Scientist: The target is a putative pre-16S rRNA nuclease from Candidatus Cloacimonadota: MTPRGRVLAIDYGEKRVGLALSDPLRIFAKPYLVVPNTGFKPLVARLTGIIESQQVGLVVLGMPYAIEGGDTLKTTETKAFKLKLEKRLDVPVVAWDERYSTADAISELIKLGYGWKERRKLQDAMAATVILKDYLESLRREP

The starting minibinder is: QHLSLDEKRSIIYGLYRFYIRELHRPANLNEEGIRNLSADQLRELIAFVKGEIAEAIAEIAAEAGADANQ

Colleague: All structures and outcomes here are computed, not measured, and real binding may differ.

Scientist: Is N28T tolerated without loss of affinity?

Colleague: No, predicted affinity drops sharply. The binder's loop residue Asn28 makes a backbone-to-backbone hydrogen bond with target Ala29 and rests against target Lys133. With threonine, the binder cannot be placed reliably. Either residue could make that bond, so the contacts don't explain the loss. The starting design remains the baseline.

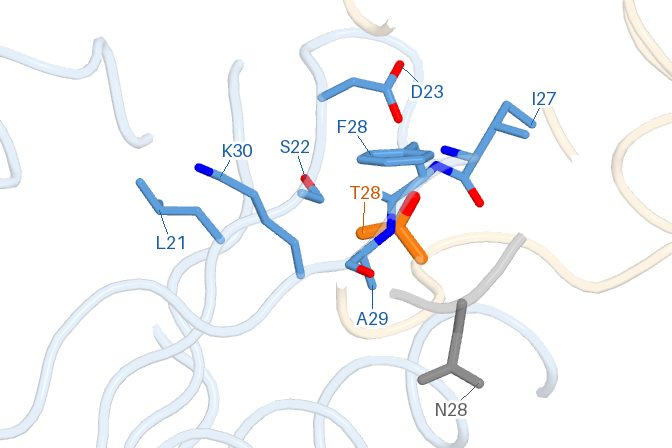
N28T overlaid on the baseline pose, with the old side chain gray, the new one orange and target residues, including Phe28 and Ala29, blue. Each close-up shows one of several predicted models, with close polar atoms joined by dashes; only those that persist from model to model count as bonds in the text.

Scientist: I need a binder at least as good as the baseline. Does L45N clear that bar?

Colleague: No, it is predicted to fall far short. Leu45, in the binder's third helix, lies against target Asp23 and Ile27, and the mutant has no dependable binding mode. Polar asparagine probably makes a poor cover for that isoleucine.

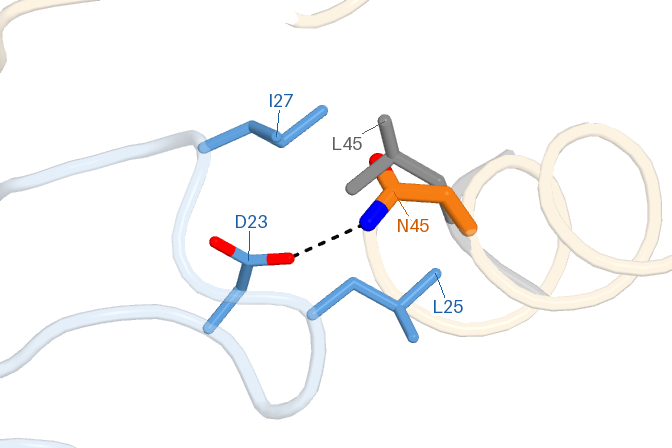
L45N beside target Asp23, Leu25 and Ile27.

Scientist: What does Q41W+V49I do to affinity?

Colleague: It greatly lowers predicted affinity. In the binder's third helix, Gln41 meets target Leu25 and Val49 meets target Phe28, but the mutant's placement is uncertain. Tryptophan's bulk or isoleucine's shape might fit poorly, though neither can be blamed alone.

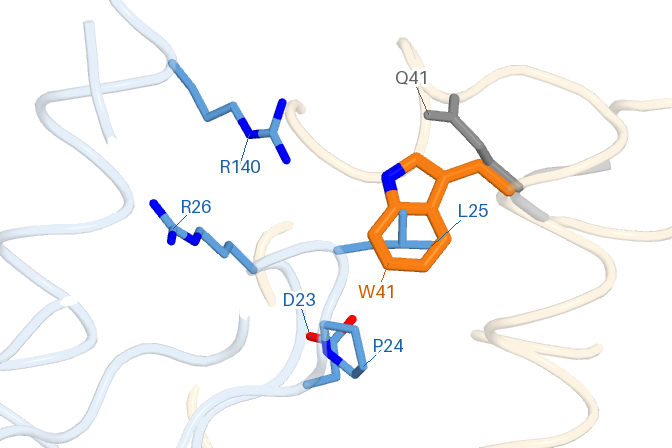
Q41W overlaid on the baseline pose near target Leu25 and Arg140.

Scientist: Can the binder take E32R without losing affinity?

Colleague: Yes, and predicted affinity even improves greatly. Glu32, in the binder's second helix, only grazes target Arg140, and Arg32 only grazes target Glu137. Such faint contacts explain little, but reversing the charge may suit the nearby glutamate. E32R joins the baseline.

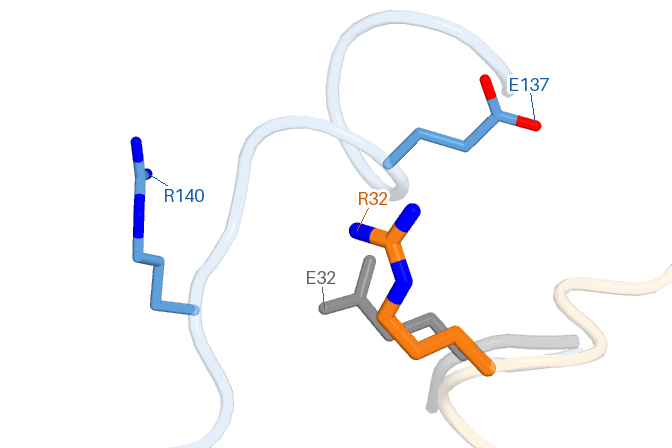
E32R with target Glu137 and Arg140.

Scientist: Does P26I+L37I at least match that baseline?

Colleague: No, it is expected to bind far more weakly. The binder's Pro26 nestles among target Pro31, Leu109, Tyr114 and Met126, while its Leu37, in another loop, touches target Ile27. No convincing complex emerges for the mutant. Losing proline's ring may loosen its loop, but the two effects can't be separated.

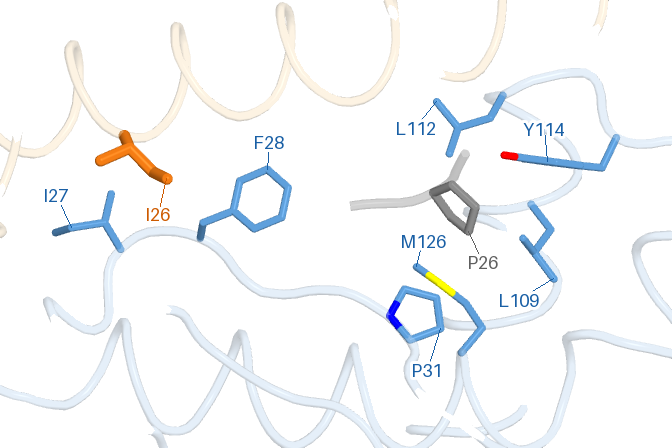
P26I overlaid on the baseline pose among target Pro31, Leu109, Tyr114 and Met126.

Scientist: How does N30H+L37A affect affinity?

Colleague: It lowers it, by the prediction. In the binder's loop, His30 keeps asparagine's backbone hydrogen bond and packing with target Ile27, and also reaches target Glu137. Binder Ala37, however, loses leucine's hold on that isoleucine. The lost hydrophobic contact may outweigh the gain, though neither substitution is isolated.

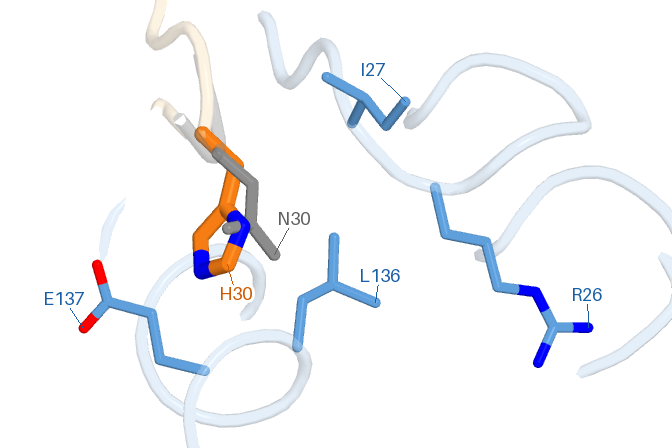
N30H near target Ile27, Leu136 and Glu137.

Scientist: Is Y19F tolerated?

Colleague: No, much of the modelled affinity is lost. Tyr19, in the binder's first helix, leans on target Phe28, and the mutant has no clear docking position. Phenylalanine keeps the ring, which suggests the hydroxyl matters, but the contacts don't show why.

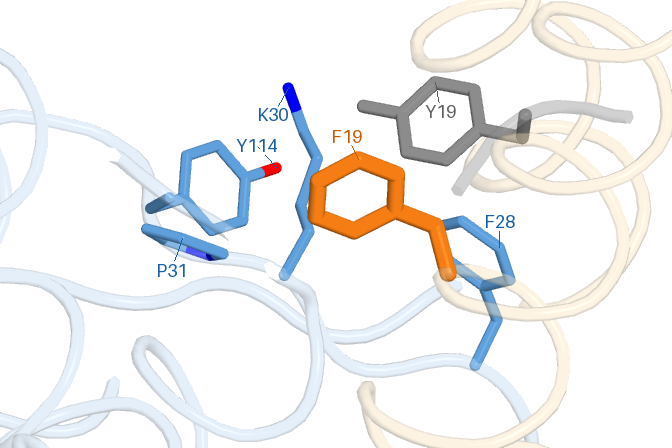
Y19F overlaid on the baseline pose near target Phe28 and Lys30.

Scientist: Does R25K clear the baseline's bar?

Colleague: No, the prediction puts it far below. The binder's loop residue Arg25 only brushes target Tyr114, yet lysine leaves the complex ill defined. The charge is unchanged, so arginine's shape or hydrogen bonding may matter in ways this contact doesn't reveal.

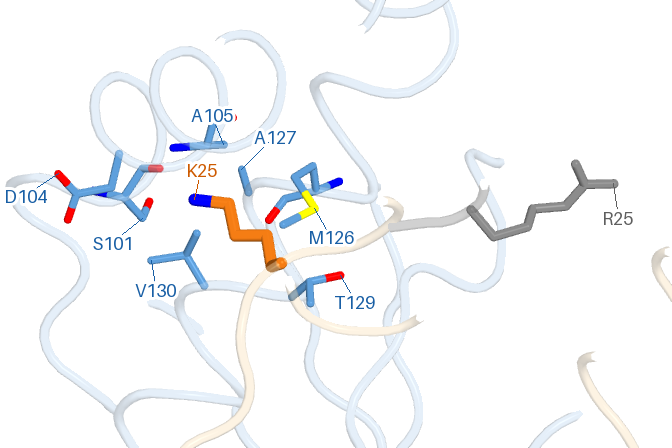
R25K overlaid on the baseline pose, with target Asp104, Met126 and Thr129.

Scientist: What does G33P do to binding?

Colleague: It weakens predicted binding severely. Gly33, in the binder's second helix, hardly meets target Ile27, and the mutant has no trustworthy placement. Proline restricts the backbone and removes an amide hydrogen, so it may distort this stretch.

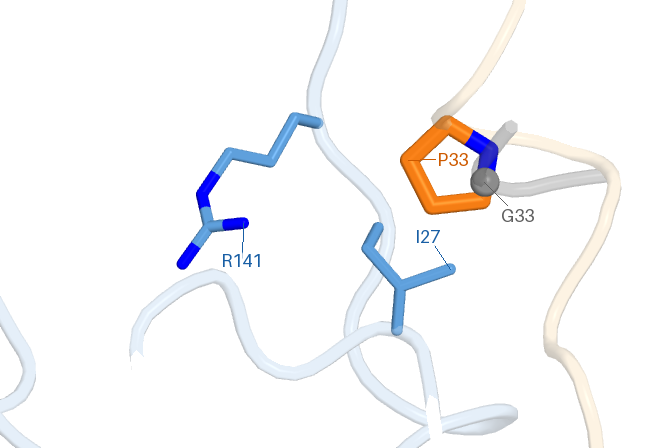
G33P with target Ile27 and Arg141.

Scientist: Is Y16I+P26S tolerated without loss of affinity?

Colleague: No, predicted affinity falls steeply. In the baseline, Tyr16 of the binder's first helix rests on target Phe28, and binder Pro26 sits among target Pro31, Leu109, Tyr114 and Met126. The mutant settles into no reliable position. It gives up an aromatic ring and puts a flexible, polar residue against a hydrophobic patch, and either change could be responsible.

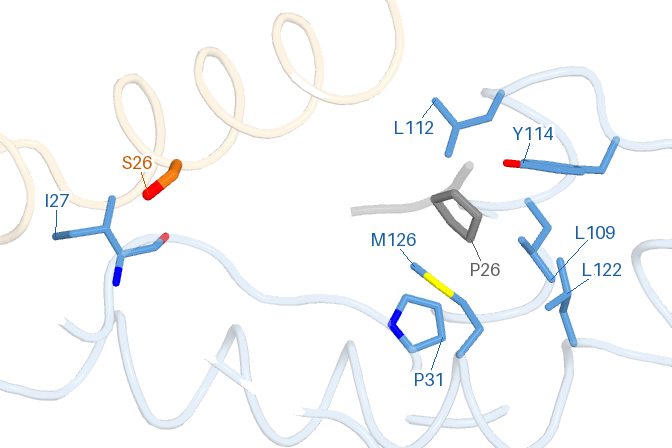
P26S overlaid on the baseline pose among target Pro31, Leu109, Tyr114 and Met126.

Scientist: Is E44N at least as good as the baseline?

Colleague: No, the computed shortfall is large. Glu44, in the binder's third helix, lies against target Leu25, whereas Asn44 makes no lasting target contact. Glutamate's longer carbon stem probably supplies the reach needed to cover that leucine.

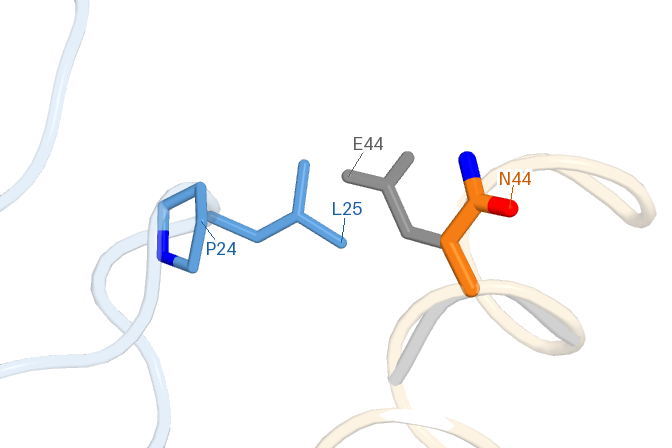
E44N beside target Pro24 and Leu25.

Scientist: What does P26L do to affinity?

Colleague: It lowers expected affinity greatly. The binder's loop proline fits the patch around target Pro31 and Tyr114, but with leucine the complex is uncertain. This time position 26 changes alone, so being hydrophobic is apparently not enough. Proline's compact, rigid ring probably matters, which also fits the isoleucine and serine mutants.

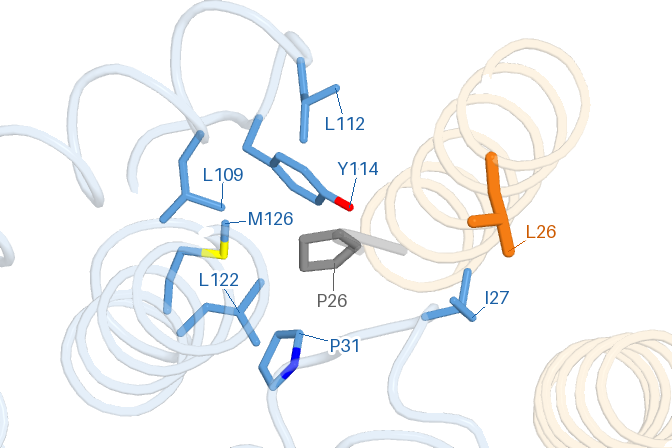
P26L overlaid on the baseline pose among target Pro31, Leu109, Tyr114 and Met126.

Scientist: Is N28T tolerated on the current baseline?

Colleague: Yes, and predicted affinity even improves. In the binder's loop, Thr28 keeps asparagine's backbone hydrogen bond to target Ala29 and its contact with target Lys133, so the contacts don't explain the gain. The earlier N28T mutant differs only in having Glu32 instead of Arg32, which suggests that threonine's effect depends on the rest of the binder. The baseline now carries N28T+E32R.

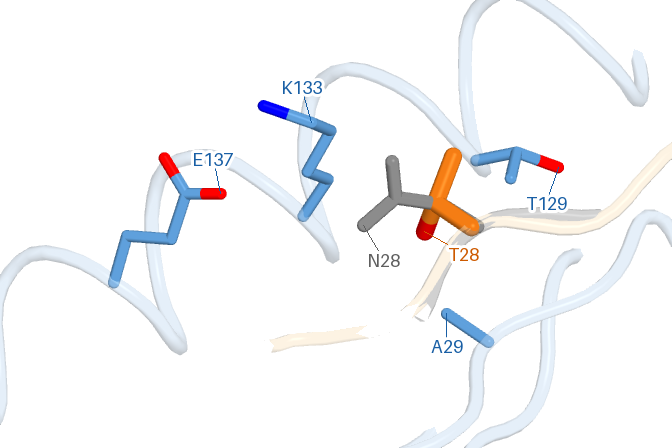
N28T with target Ala29, Thr129, Lys133 and Glu137.

Scientist: Does Q41E clear that bar?

Colleague: Yes, it roughly matches the baseline in the prediction. Glu41, in the binder's third helix, touches target Leu25 as glutamine does and adds a salt bridge to target Arg141, which binder Asn36 now meets too. The cost of drawing charged groups away from water may cancel the benefit. The baseline keeps Gln41.

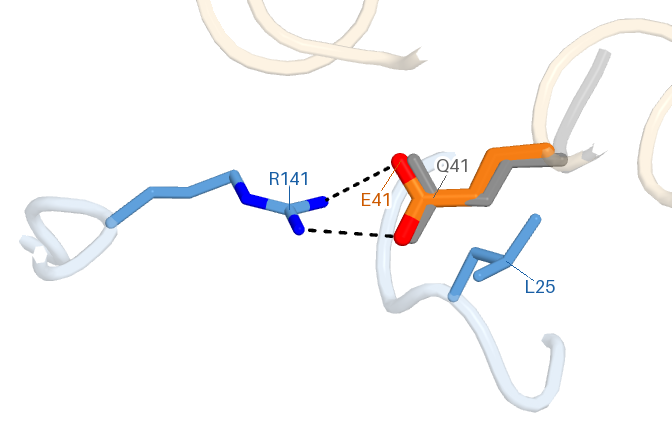
Q41E with target Leu25 and Arg141.

Scientist: How does L29F change affinity?

Colleague: It lowers modelled affinity sharply. The binder's loop residue Leu29 touches both Ile27 and Phe28 of the target, while Phe29 keeps only Ile27. Binder Phe48 and Glu52 also lose contact with target Phe28. The larger ring may upset the packing around that phenylalanine.

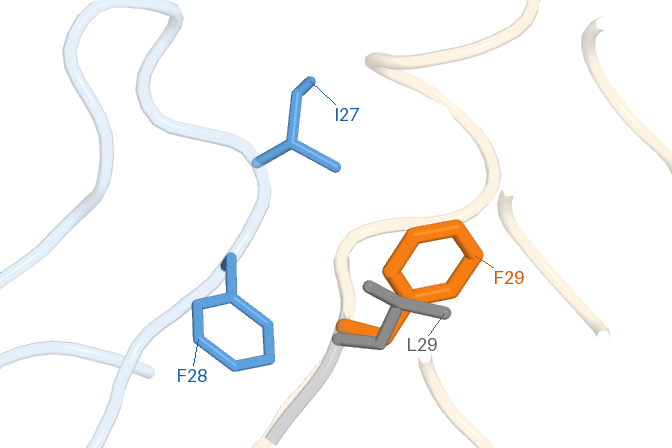
L29F beside target Ile27 and Phe28.

Scientist: Can the binder take I34V+V49L without losing affinity?

Colleague: Yes, and predicted affinity rises. In the binder's second helix, Ile34 rests on target Ile27, which the shorter Val34 only skims. In the third helix, Leu49 meets target Phe28, as valine does. Leucine may fit that ring better and suit a helix more than valine or isoleucine, but neither substitution can take the credit alone. Both join the baseline.

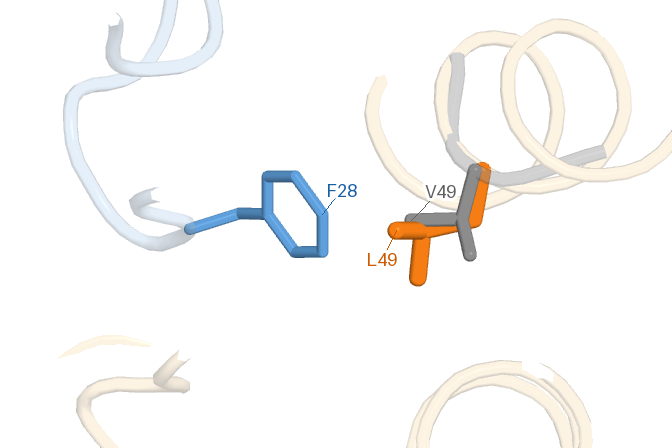
V49L beside target Phe28.

Scientist: Does R25I measure up to that baseline?

Colleague: No, it is predicted to fall far short. The binder's loop residue Arg25 has only a glancing contact with target Tyr114, and the mutant cannot be positioned with confidence. As with lysine, that contact doesn't explain the loss. Arginine may help hold the loop in shape.

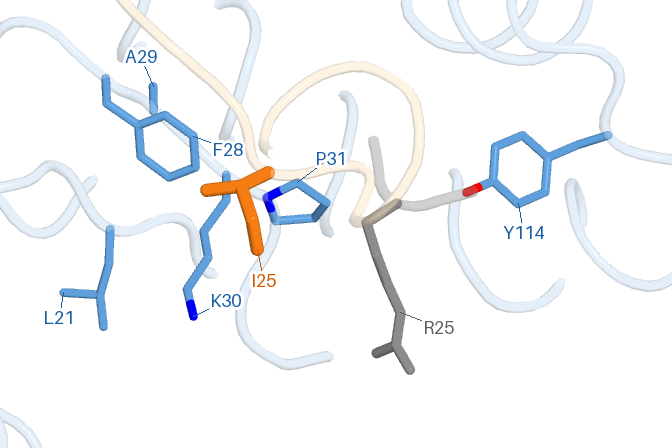
R25I overlaid on the baseline pose, with target Phe28, Pro31 and Tyr114.

Scientist: What does E52M do to affinity?

Colleague: It lowers computed affinity. Glu52, in the binder's third helix, lies against target Lys30 and forms a salt bridge with it. Met52 touches target Lys30 and Phe28 but cannot form the bridge. Binder Ala27 gains a contact with target Lys30, while binder Leu29 loses target Ile27 and binder Phe48 loses target Phe28. The missing charge pair and disturbed packing probably outweigh the new contacts, and Glu52 stays.

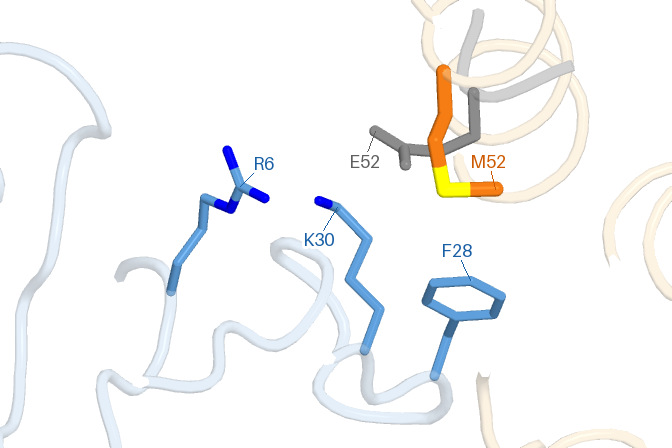
E52M near target Arg6, Phe28 and Lys30.

Scientist: Which design is best overall?

Colleague: The one carrying N28T+E32R+I34V+V49L, which is predicted to bind far better than the start, with a confidently modelled interface: QHLSLDEKRSIIYGLYRFYIRELHRPATLNERGVRNLSADQLRELIAFLKGEIAEAIAEIAAEAGADANQ

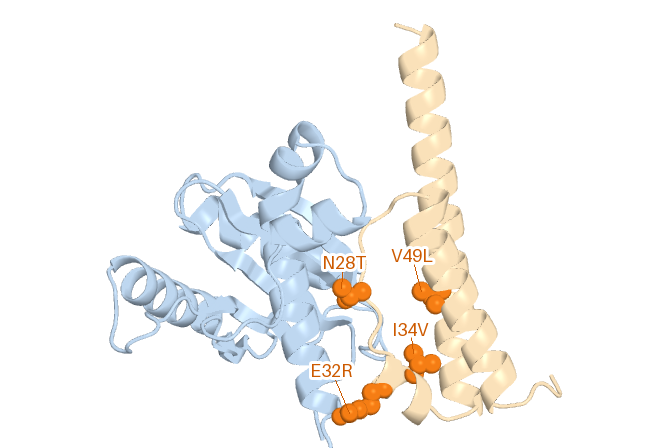
The whole final complex, with the target pale blue, the binder pale orange and the side chains that differ from the start as orange spheres.

Scientist: What does this target want from a binder?

Colleague: The predictions favor a close-fitting, mostly hydrophobic cover for target Leu25, Ile27 and Phe28. The binder surrounds Phe28 with aromatic Tyr16, Tyr19 and Phe48 and aliphatic Ala27, Leu29 and Leu49. Its leucines at 29, 37 and 45 cover Ile27, and the long side chains of Gln41 and Glu44 reach Leu25, with glutamate serving about equally well at 41.

They also favor a binder loop whose Thr28 and Asn30 pair backbone to backbone with target Ala29 and Ile27, while its His24 and Pro26 meet target Tyr114. The binder does best with glutamate at 52, opposite target Lys30, and arginine at 32, near target Glu137. Thr28 helps only in designs carrying Arg32, and Val34 and Leu49 are supported as a pair.

In the binder, the predictions argue against replacing Pro26 or Arg25, removing Tyr19's hydroxyl, or placing phenylalanine at 29, proline at 33, asparagine at 44 or 45, or methionine at 52.